# A nanobody against a RelE/ParE family toxin, mutation by mutation

The binder covers a largely helical patch of its target, a type II toxin-antitoxin system RelE/ParE family toxin. Leucines and alanines lie there among charged side chains, with loops at the edges.

Target sequence: MIQSFGDKETERIFSRQGSRKLPKAVQRIALRKLALLDAADSLKDLVLPPGNRLEQLSGDRAGQHSIRINDQWRICFRWSNGDAYDVEIVDYH

Starting nanobody (VHH): QLQLVESGGGLVQAGGSMRLSCAASRNIATDVMGWHRQAPGKQRELVAKILLVASSHADSVKGRFTISRDNTKNTVYLQMNSLKVEDTAVYYCAAFDLDLLRYYWGQGTQVTVSS

The predicted pose of the binder on its target:
């Protein structure tokens, strides 16, 4: 389940309040991916569908994971004991 | 419009098992499906939810209850094992439509656990 957000825009989108900073099509996909992340209690639940492209991050985001929204946008998060922390929609152009 | 109909509730002894079913009036493969419960004098609480292959359960029922679904039957299940008197409640099936951003609720089914 999602326990915390890394920024206010991600929290607004999950709470169905919308964002002016992201395209509407991205927000729609993001809400579905955030709903999936919130429904999961294991990282293996996020391996499917394969379009998620679940990966473990390195460098500045070491200790985080990501799932794909599209070629430009990802959801980054930390995972601990069945829960997601610091959940953030990130521009990866 | 989505209609949800729960079944499988009733009286069961503590330590027993029961399976609840929730029949949906349309395909639910892309909805967030869940079970909630409300004990007398208490607020309704989430018991479990499922979306695609992902599922999660409230801490109070982990290891005892399991949510599942059969999309070919448009049905969601709650398998309840090792039942306790504290599990006595009306159990509600819920759907959250991710396109319409709308909740739908069943009428509920009574589960009574006797010692």
């Amino acid at each position: 389940m999602i326990q915390s957000f890394g920024d206010k825009e991600t929290e607004r989108i999950f709470s169905r309040q919308g964002s002016r900073k992201l395209p509407k099509a991205v927000q729609r996909i993001a809400l579905r991916k955030l709903a999936l992340l919130d429904a999961a209690d294991s990282l293996k639940d996020l391996v499917l569908p394969p379009g998620n492209r679940l990966e473990q991050l390195s460098g500045d985001r070491a200790g985080q994971h990501s799932i794909r929204i599209n070629d430009q946008w990802r959801i980054c998060f930390r995972w601990s004991n069945g829960d997601a922390y610091d959940v953030e929609i990130v521009d990866y152009h | 419009q989505l209609q949800l109909v729960e079944s499988g509730g009733g009286l069961v002894q503590a330590g027993g098992s029961m399976r609840l079913s929730c029949a949906a009036s349309r395909n639910i493969a892309t909805d967030v499906m869940g079970w909630h419960r409300q004990a007398p004098g208490k607020q309704r609480e989430l018991v479990a939810k499922i979306l695609l292959v992902a599922s999660s359960h409230a801490d109070s029922v982990k290891g005892r209850f399991t949510i599942s679904r059969d999309n070919t039957k448009n049905t969601v299940y709650l398998q309840m094992n090792s039942l306790k008197v504290e599990d006595t409640a009306v159990y509600y099936c819920a759907a959250f439509d991710l396109d319409l951003l709308r909740y739908y609720w069943g009428q509920g089914t009574q589960v009574t656990v006797s010692s």

Residues are numbered sequentially along each chain, without an antibody scheme. All structures and binding effects described here are computed rather than measured. Each round mutates the incumbent, the best design so far.

## Round 1: S55R+F96P

The binder's S55, in CDR2, forms backbone hydrogen bonds with target A39 and D41, while F96, in CDR3, rests against target R16. When you put S55R+F96P into the binder, predicted affinity falls sharply. No reliable bound arrangement emerges. Proline may distort CDR3, or arginine may crowd CDR2, but their effects cannot be separated. Both are dropped.

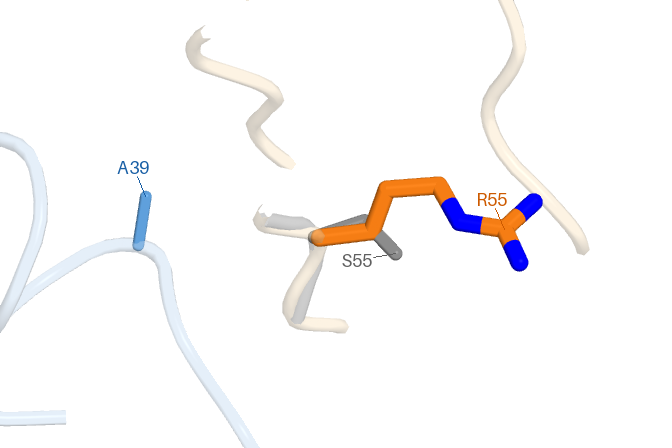
S55R is shown near target A39, with the old side chain gray, the new one orange and the target blue. Only one of the repeated predictions is pictured each time, with dashes for its possible hydrogen bonds; the description keeps to bonds found in a majority of the models.

## Round 2: L51V

L51, in CDR2, lies against A35 and L36 of a target helix. Once L51V is in the sequence, modelled affinity is lower, so leucine stays. Valine keeps both partners and adds target A39, but the binder's V53 leaves target D45 and its S56 loses a hydrogen bond to A39. The shorter, beta-branched side chain may change how the loop sits.

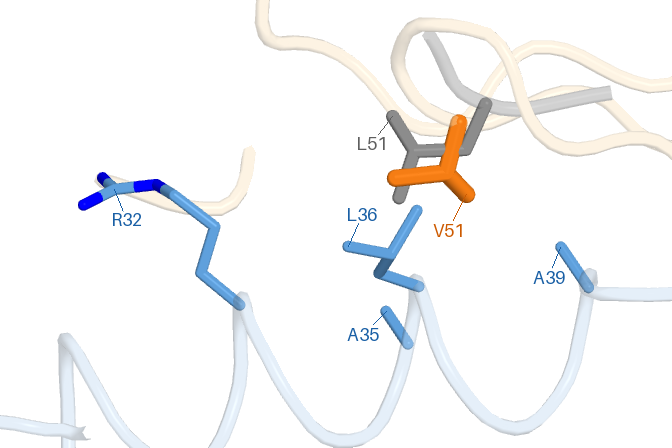
L51V is shown with target R32, A35, L36 and A39.

## Round 3: A54S

A54, in CDR2, nestles against target A39, A40 and D45. With A54S, the binder is expected to bind less tightly. Serine hydrogen-bonds to target S42 and D45, but the binder shifts, and its K49 trades a salt bridge with target D38 for one with D41. Satisfying the hydroxyl seems to cost a better fit, and alanine is retained.

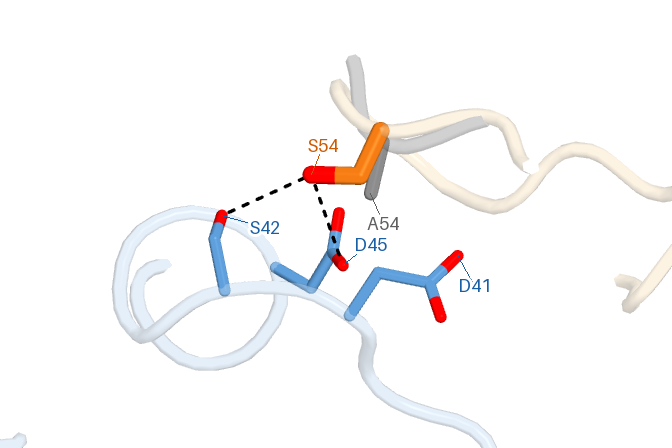
A54S is shown with target D41, S42 and D45, the old binder overlaid on the new pose.

## Round 4: Y103D

Y103, in CDR3, has no consistent contact with the target. The predicted effect of Y103D on binding is positive. Aspartate forms a salt bridge with R16 in a target loop, and this charge pairing probably explains the gain. The binder also shifts: its framework L46 meets target M1 and F96 reaches target L31, while some CDR2 contacts lapse. This variant becomes the incumbent.

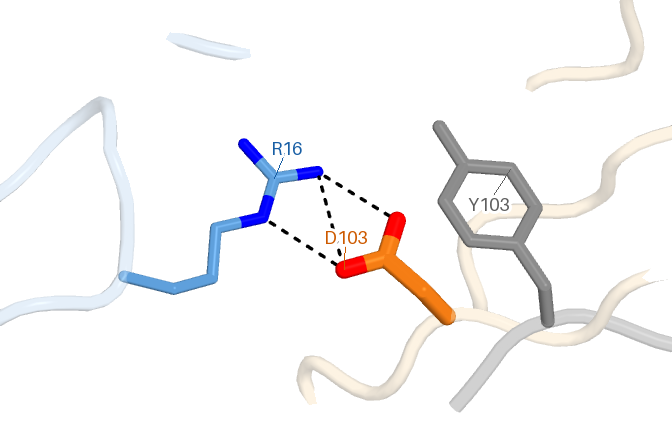
Y103D is shown with target R16.

## Round 5: S56F+D103L

In the incumbent, CDR2's S56 grazes target M1, and D103 pairs with target R16. When you put S56F+D103L into the binder, computed affinity falls. The pose moves and phenylalanine covers target M1 and A39, but leucine finds no lasting partner. Losing the salt bridge plausibly outweighs the added packing, although phenylalanine may carry its own cost. Neither mutation is kept.

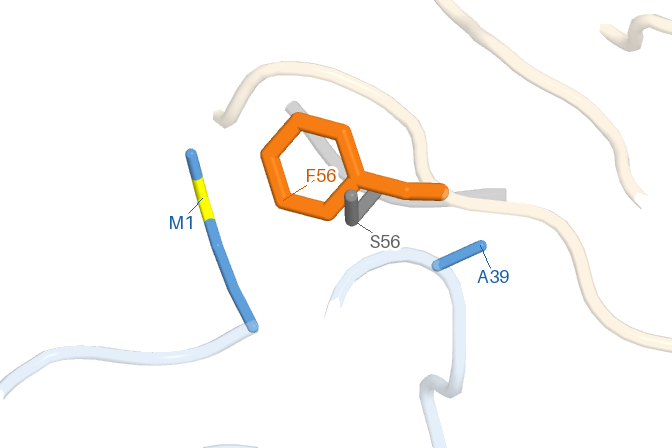
S56F is shown with target M1 and A39.

## Round 6: A54H

The binder's A54 now rests on target D45. Once A54H is in the sequence, affinity is predicted to be lower. Histidine keeps that contact and adds a hydrogen bond to D45, so the contacts alone do not explain the loss. Stripping water from a larger polar group may cost more than the bond returns. The incumbent stands.

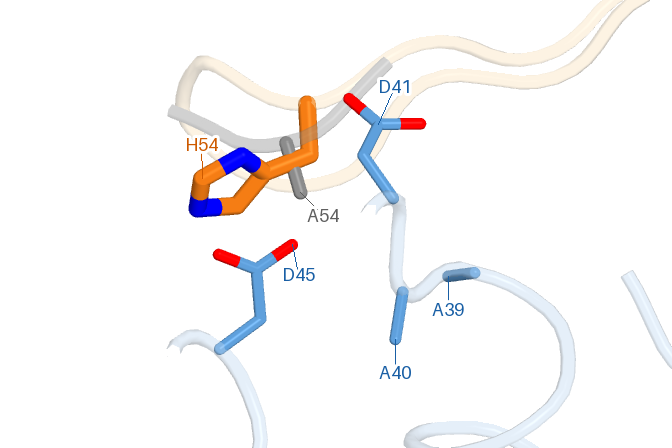
A54H is shown with target A39, A40, D41 and D45.

## Round 7: L98W

L98, in CDR3, hydrogen-bonds through its backbone to target R32. With L98W, the binder is expected to bind about as tightly. Tryptophan spreads over target L31, R32 and A35, while the binder's F96 loses L31 and A35. The two rings may compete for the same helical surface, leaving little net gain. Leucine remains.

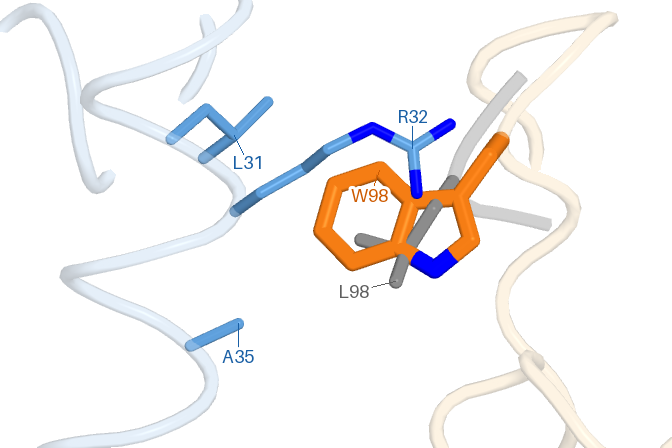
L98W is shown with target L31, R32 and A35, the old binder overlaid on the new pose.

## Round 8: A54Y

Tyrosine replaces the binder's A54, which sits against target D45. The modelled effect of A54Y on binding is strongly negative. The new residue touches target L36, A39, A40 and D45 and hydrogen-bonds to the backbone of D45 and L48. Elsewhere, the binder's L46, K49 and F96 lose packing contacts. Accommodating the ring probably compromises the wider interface, and the mutation is discarded.

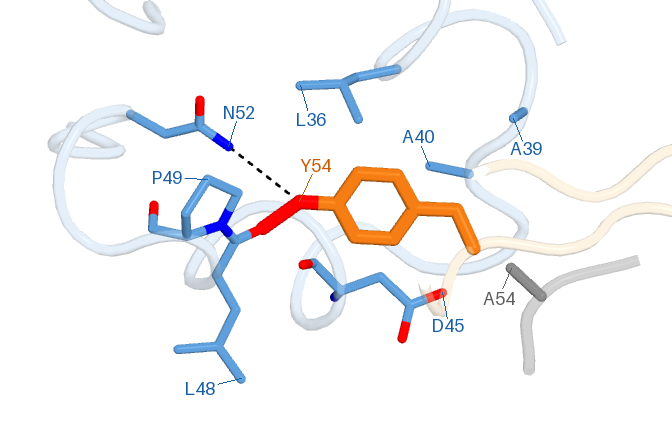
A54Y is shown with target L36, A39, A40, D45, L48, P49 and N52.

## Round 9: D103P

The binder's D103 supplies the salt bridge to target R16. When you put D103P into the binder, predicted affinity falls steeply, and the complex can no longer be modelled with confidence. Proline removes the charge, lacks an amide hydrogen and restricts the backbone, so it may also deform the base of CDR3. Aspartate stays.

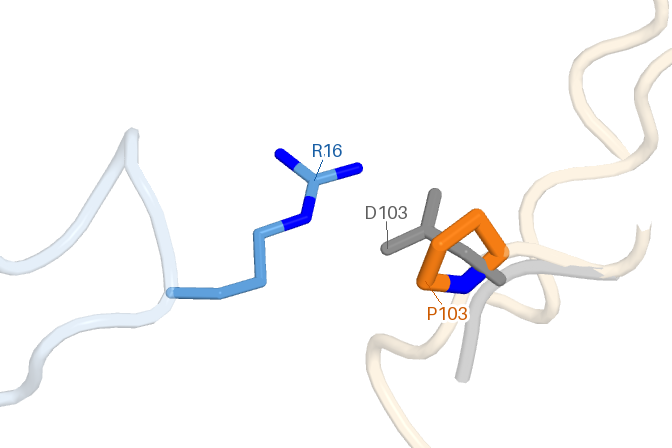
D103P is shown with target R16, the variant overlaid on the earlier design's pose.

## Round 10: A54E

Glutamate replaces the binder's A54 beside target D45. Once A54E is in the sequence, computed affinity is much lower. Glutamate lies against target S42 and D45, with a backbone hydrogen bond to the latter, but the binder shifts and K49 again swaps target D38 for D41. Repulsion from this acidic patch probably compounds the extra bulk. The incumbent is unchanged.

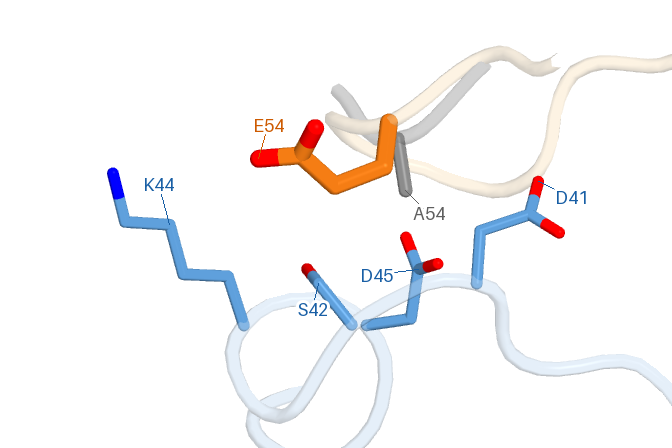
A54E is shown with target D41, S42, K44 and D45, the old binder overlaid on the new pose.

## Round 11: L98W+L101R

In CDR3, the backbone of L98 bonds to target R32, and L101 leans on target R28 and R32. With L98W+L101R, the binder is expected to bind roughly as tightly. Tryptophan again covers target L31, R32 and A35 at the expense of the binder's F96, while the new arginine only brushes L31. The result resembles L98W alone, suggesting that L101 contributes little here. Neither mutation is carried forward.

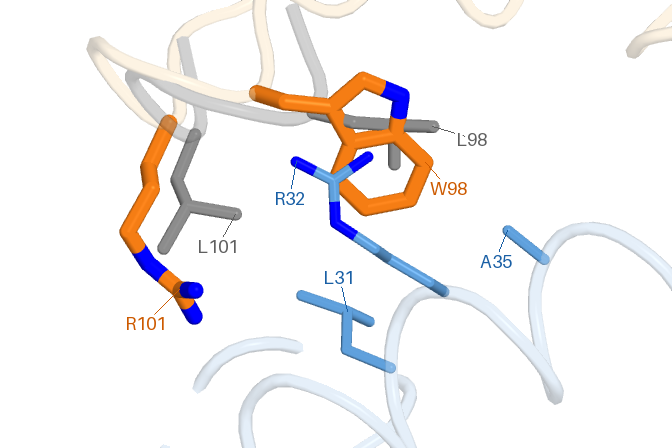
L98W+L101R is shown with target L31, R32 and A35, the old binder overlaid on the new pose.

## Round 12: T30D

T30, in CDR1, makes no persistent contact with the target. The predicted effect of T30D on binding is positive, and it joins Y103D in the incumbent. Aspartate has no steady partner either, but CDR2's L51, L52 and V53 regain target A35, L36 and D45, respectively, as some other contacts lapse. An indirect effect on loop shape or electrostatics is possible, though the cause is unclear.

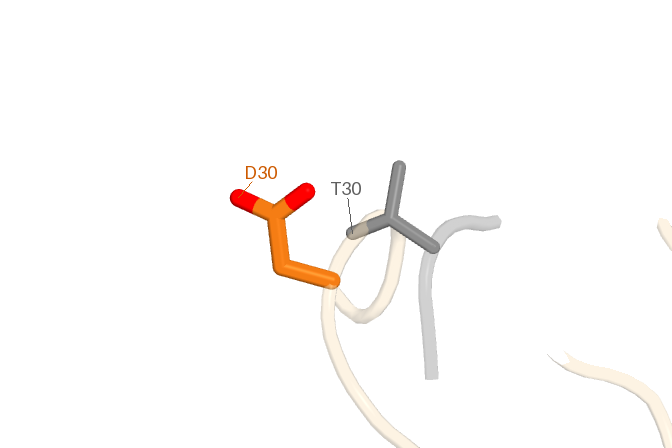
T30D is shown with no target residue close enough to draw.

## Round 13: A54I+S56M

The binder's A54 once more touches target A39, A40 and D45, and S56 hydrogen-bonds to the backbone of A39. When you put A54I+S56M into the binder, modelled affinity drops greatly. No dependable pose results. Two larger side chains may prevent CDR2 from approaching closely, though neither can be blamed alone. Both are set aside.

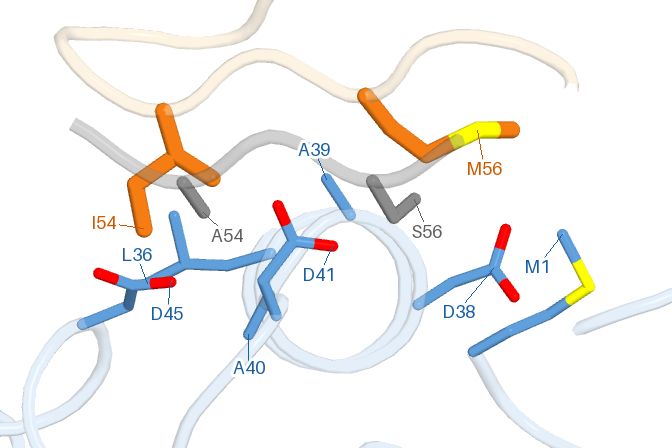
A54I+S56M is shown with target M1, L36, D38, A39, A40, D41 and D45.

## Round 14: S56A+L98F

The binder's S56 bonds to the backbone of target A39, and L98 now contacts target R32 and A35. Once S56A+L98F is in the sequence, predicted affinity is higher. Alanine preserves the backbone-to-backbone bond and fits against target M1 and A39. Phenylalanine covers target L31, R32 and A35, and the binder's F96 also gains L31. These rings appear to share the helix more readily than with tryptophan, but neither mutation can be credited separately. Both enter the incumbent.

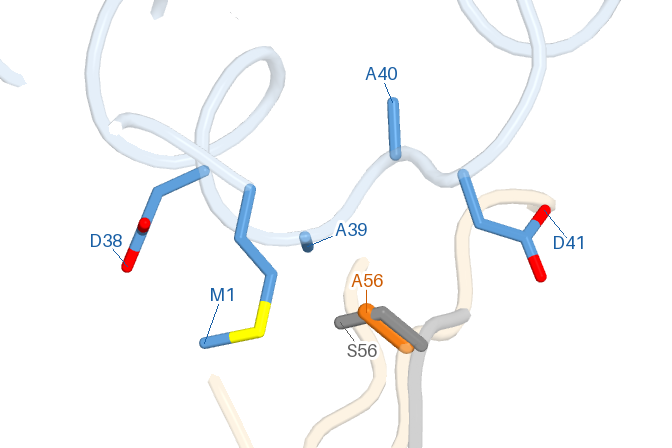
S56A is shown with target M1, D38, A39, A40 and D41.

## Round 15: S55W+D103Y

The binder's S55 pairs backbone to backbone with target A39, and D103 bridges to target R16. With S55W+D103Y, the binder is expected to bind far less tightly, and its placement becomes uncertain. Tyrosine cannot form the salt bridge, but the starting design has a defined pose with Y103, so crowding by tryptophan may contribute too. The incumbent holds.

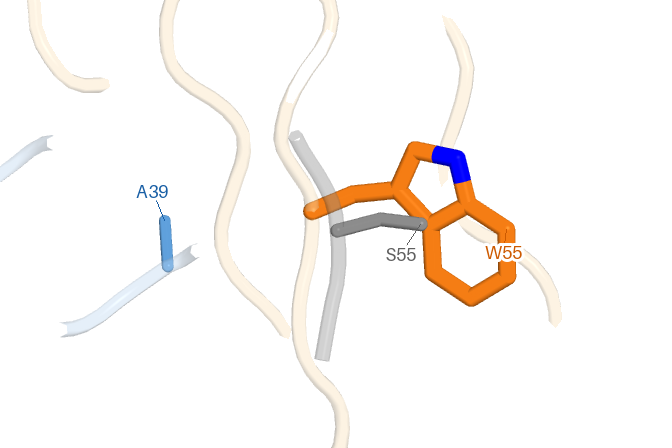
S55W is shown with target A39.

## Round 16: V32G+F98N

The binder's V32, in CDR1, lightly touches target A35, while F98 covers target L31, R32 and A35. The computed effect of V32G+F98N on binding is strongly negative. Glycine has no stable contact, and asparagine retains only target R32. Lost hydrophobic coverage and a looser CDR1 could each contribute. The pair is rejected.

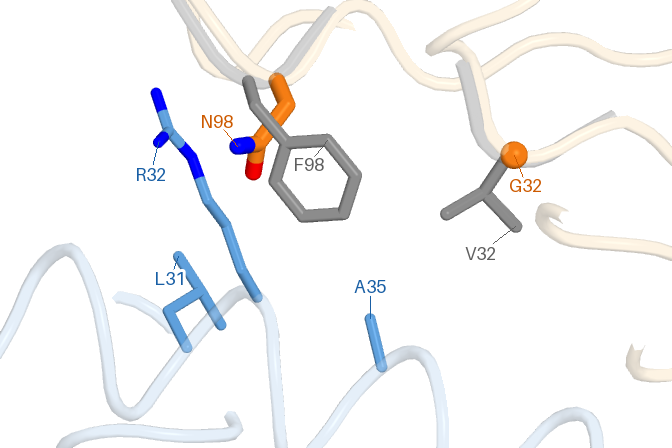
V32G+F98N is shown with target L31, R32 and A35.

## What this target wants from a binder

The best design of the series carries T30D+S56A+L98F+Y103D. Its interface is modelled with confidence, and its predicted binding ranks far above that of the start.

Final sequence: QLQLVESGGGLVQAGGSMRLSCAASRNIADDVMGWHRQAPGKQRELVAKILLVASAHADSVKGRFTISRDNTKNTVYLQMNSLKVEDTAVYYCAAFDFDLLRDYWGQGTQVTVSS

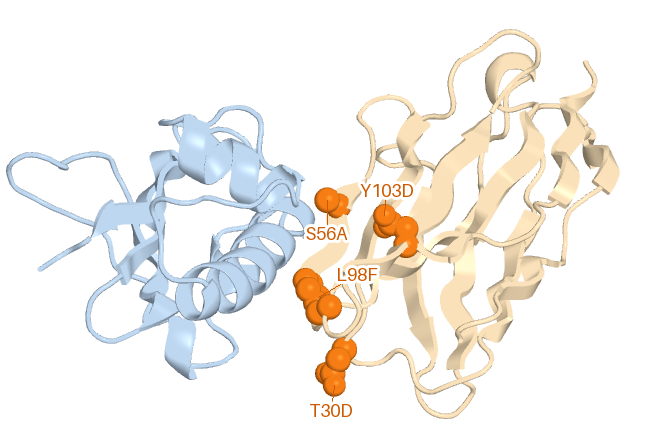
The final complex is shown with the target pale blue, the binder pale orange and the side chains that differ from the start as orange spheres.

The predictions favor a CDR2 that lies close to the target. Its K49 pairs with target D38, its L51 and L52 cover the helix around target A35 and L36, and its small S55 and A56 bond through their backbones to target A39. At binder position 54, alanine outranks every replacement tried, even those that add hydrogen bonds.

In CDR3, they favor phenylalanines at 96 and 98 sharing target L31, with D99 and D103 meeting target R32 and R16, respectively. Aspartate is also preferred at CDR1 position 30, without direct contact.

The predictions argue against larger or more polar residues at binder position 54, valine at 51 and loss of the acid at 103, while tryptophan at 98 brings no clear gain. Bulk at 55 or 56, proline at 96, glycine at 32 and asparagine at 98 also look unfavorable, although that evidence comes only from paired mutations.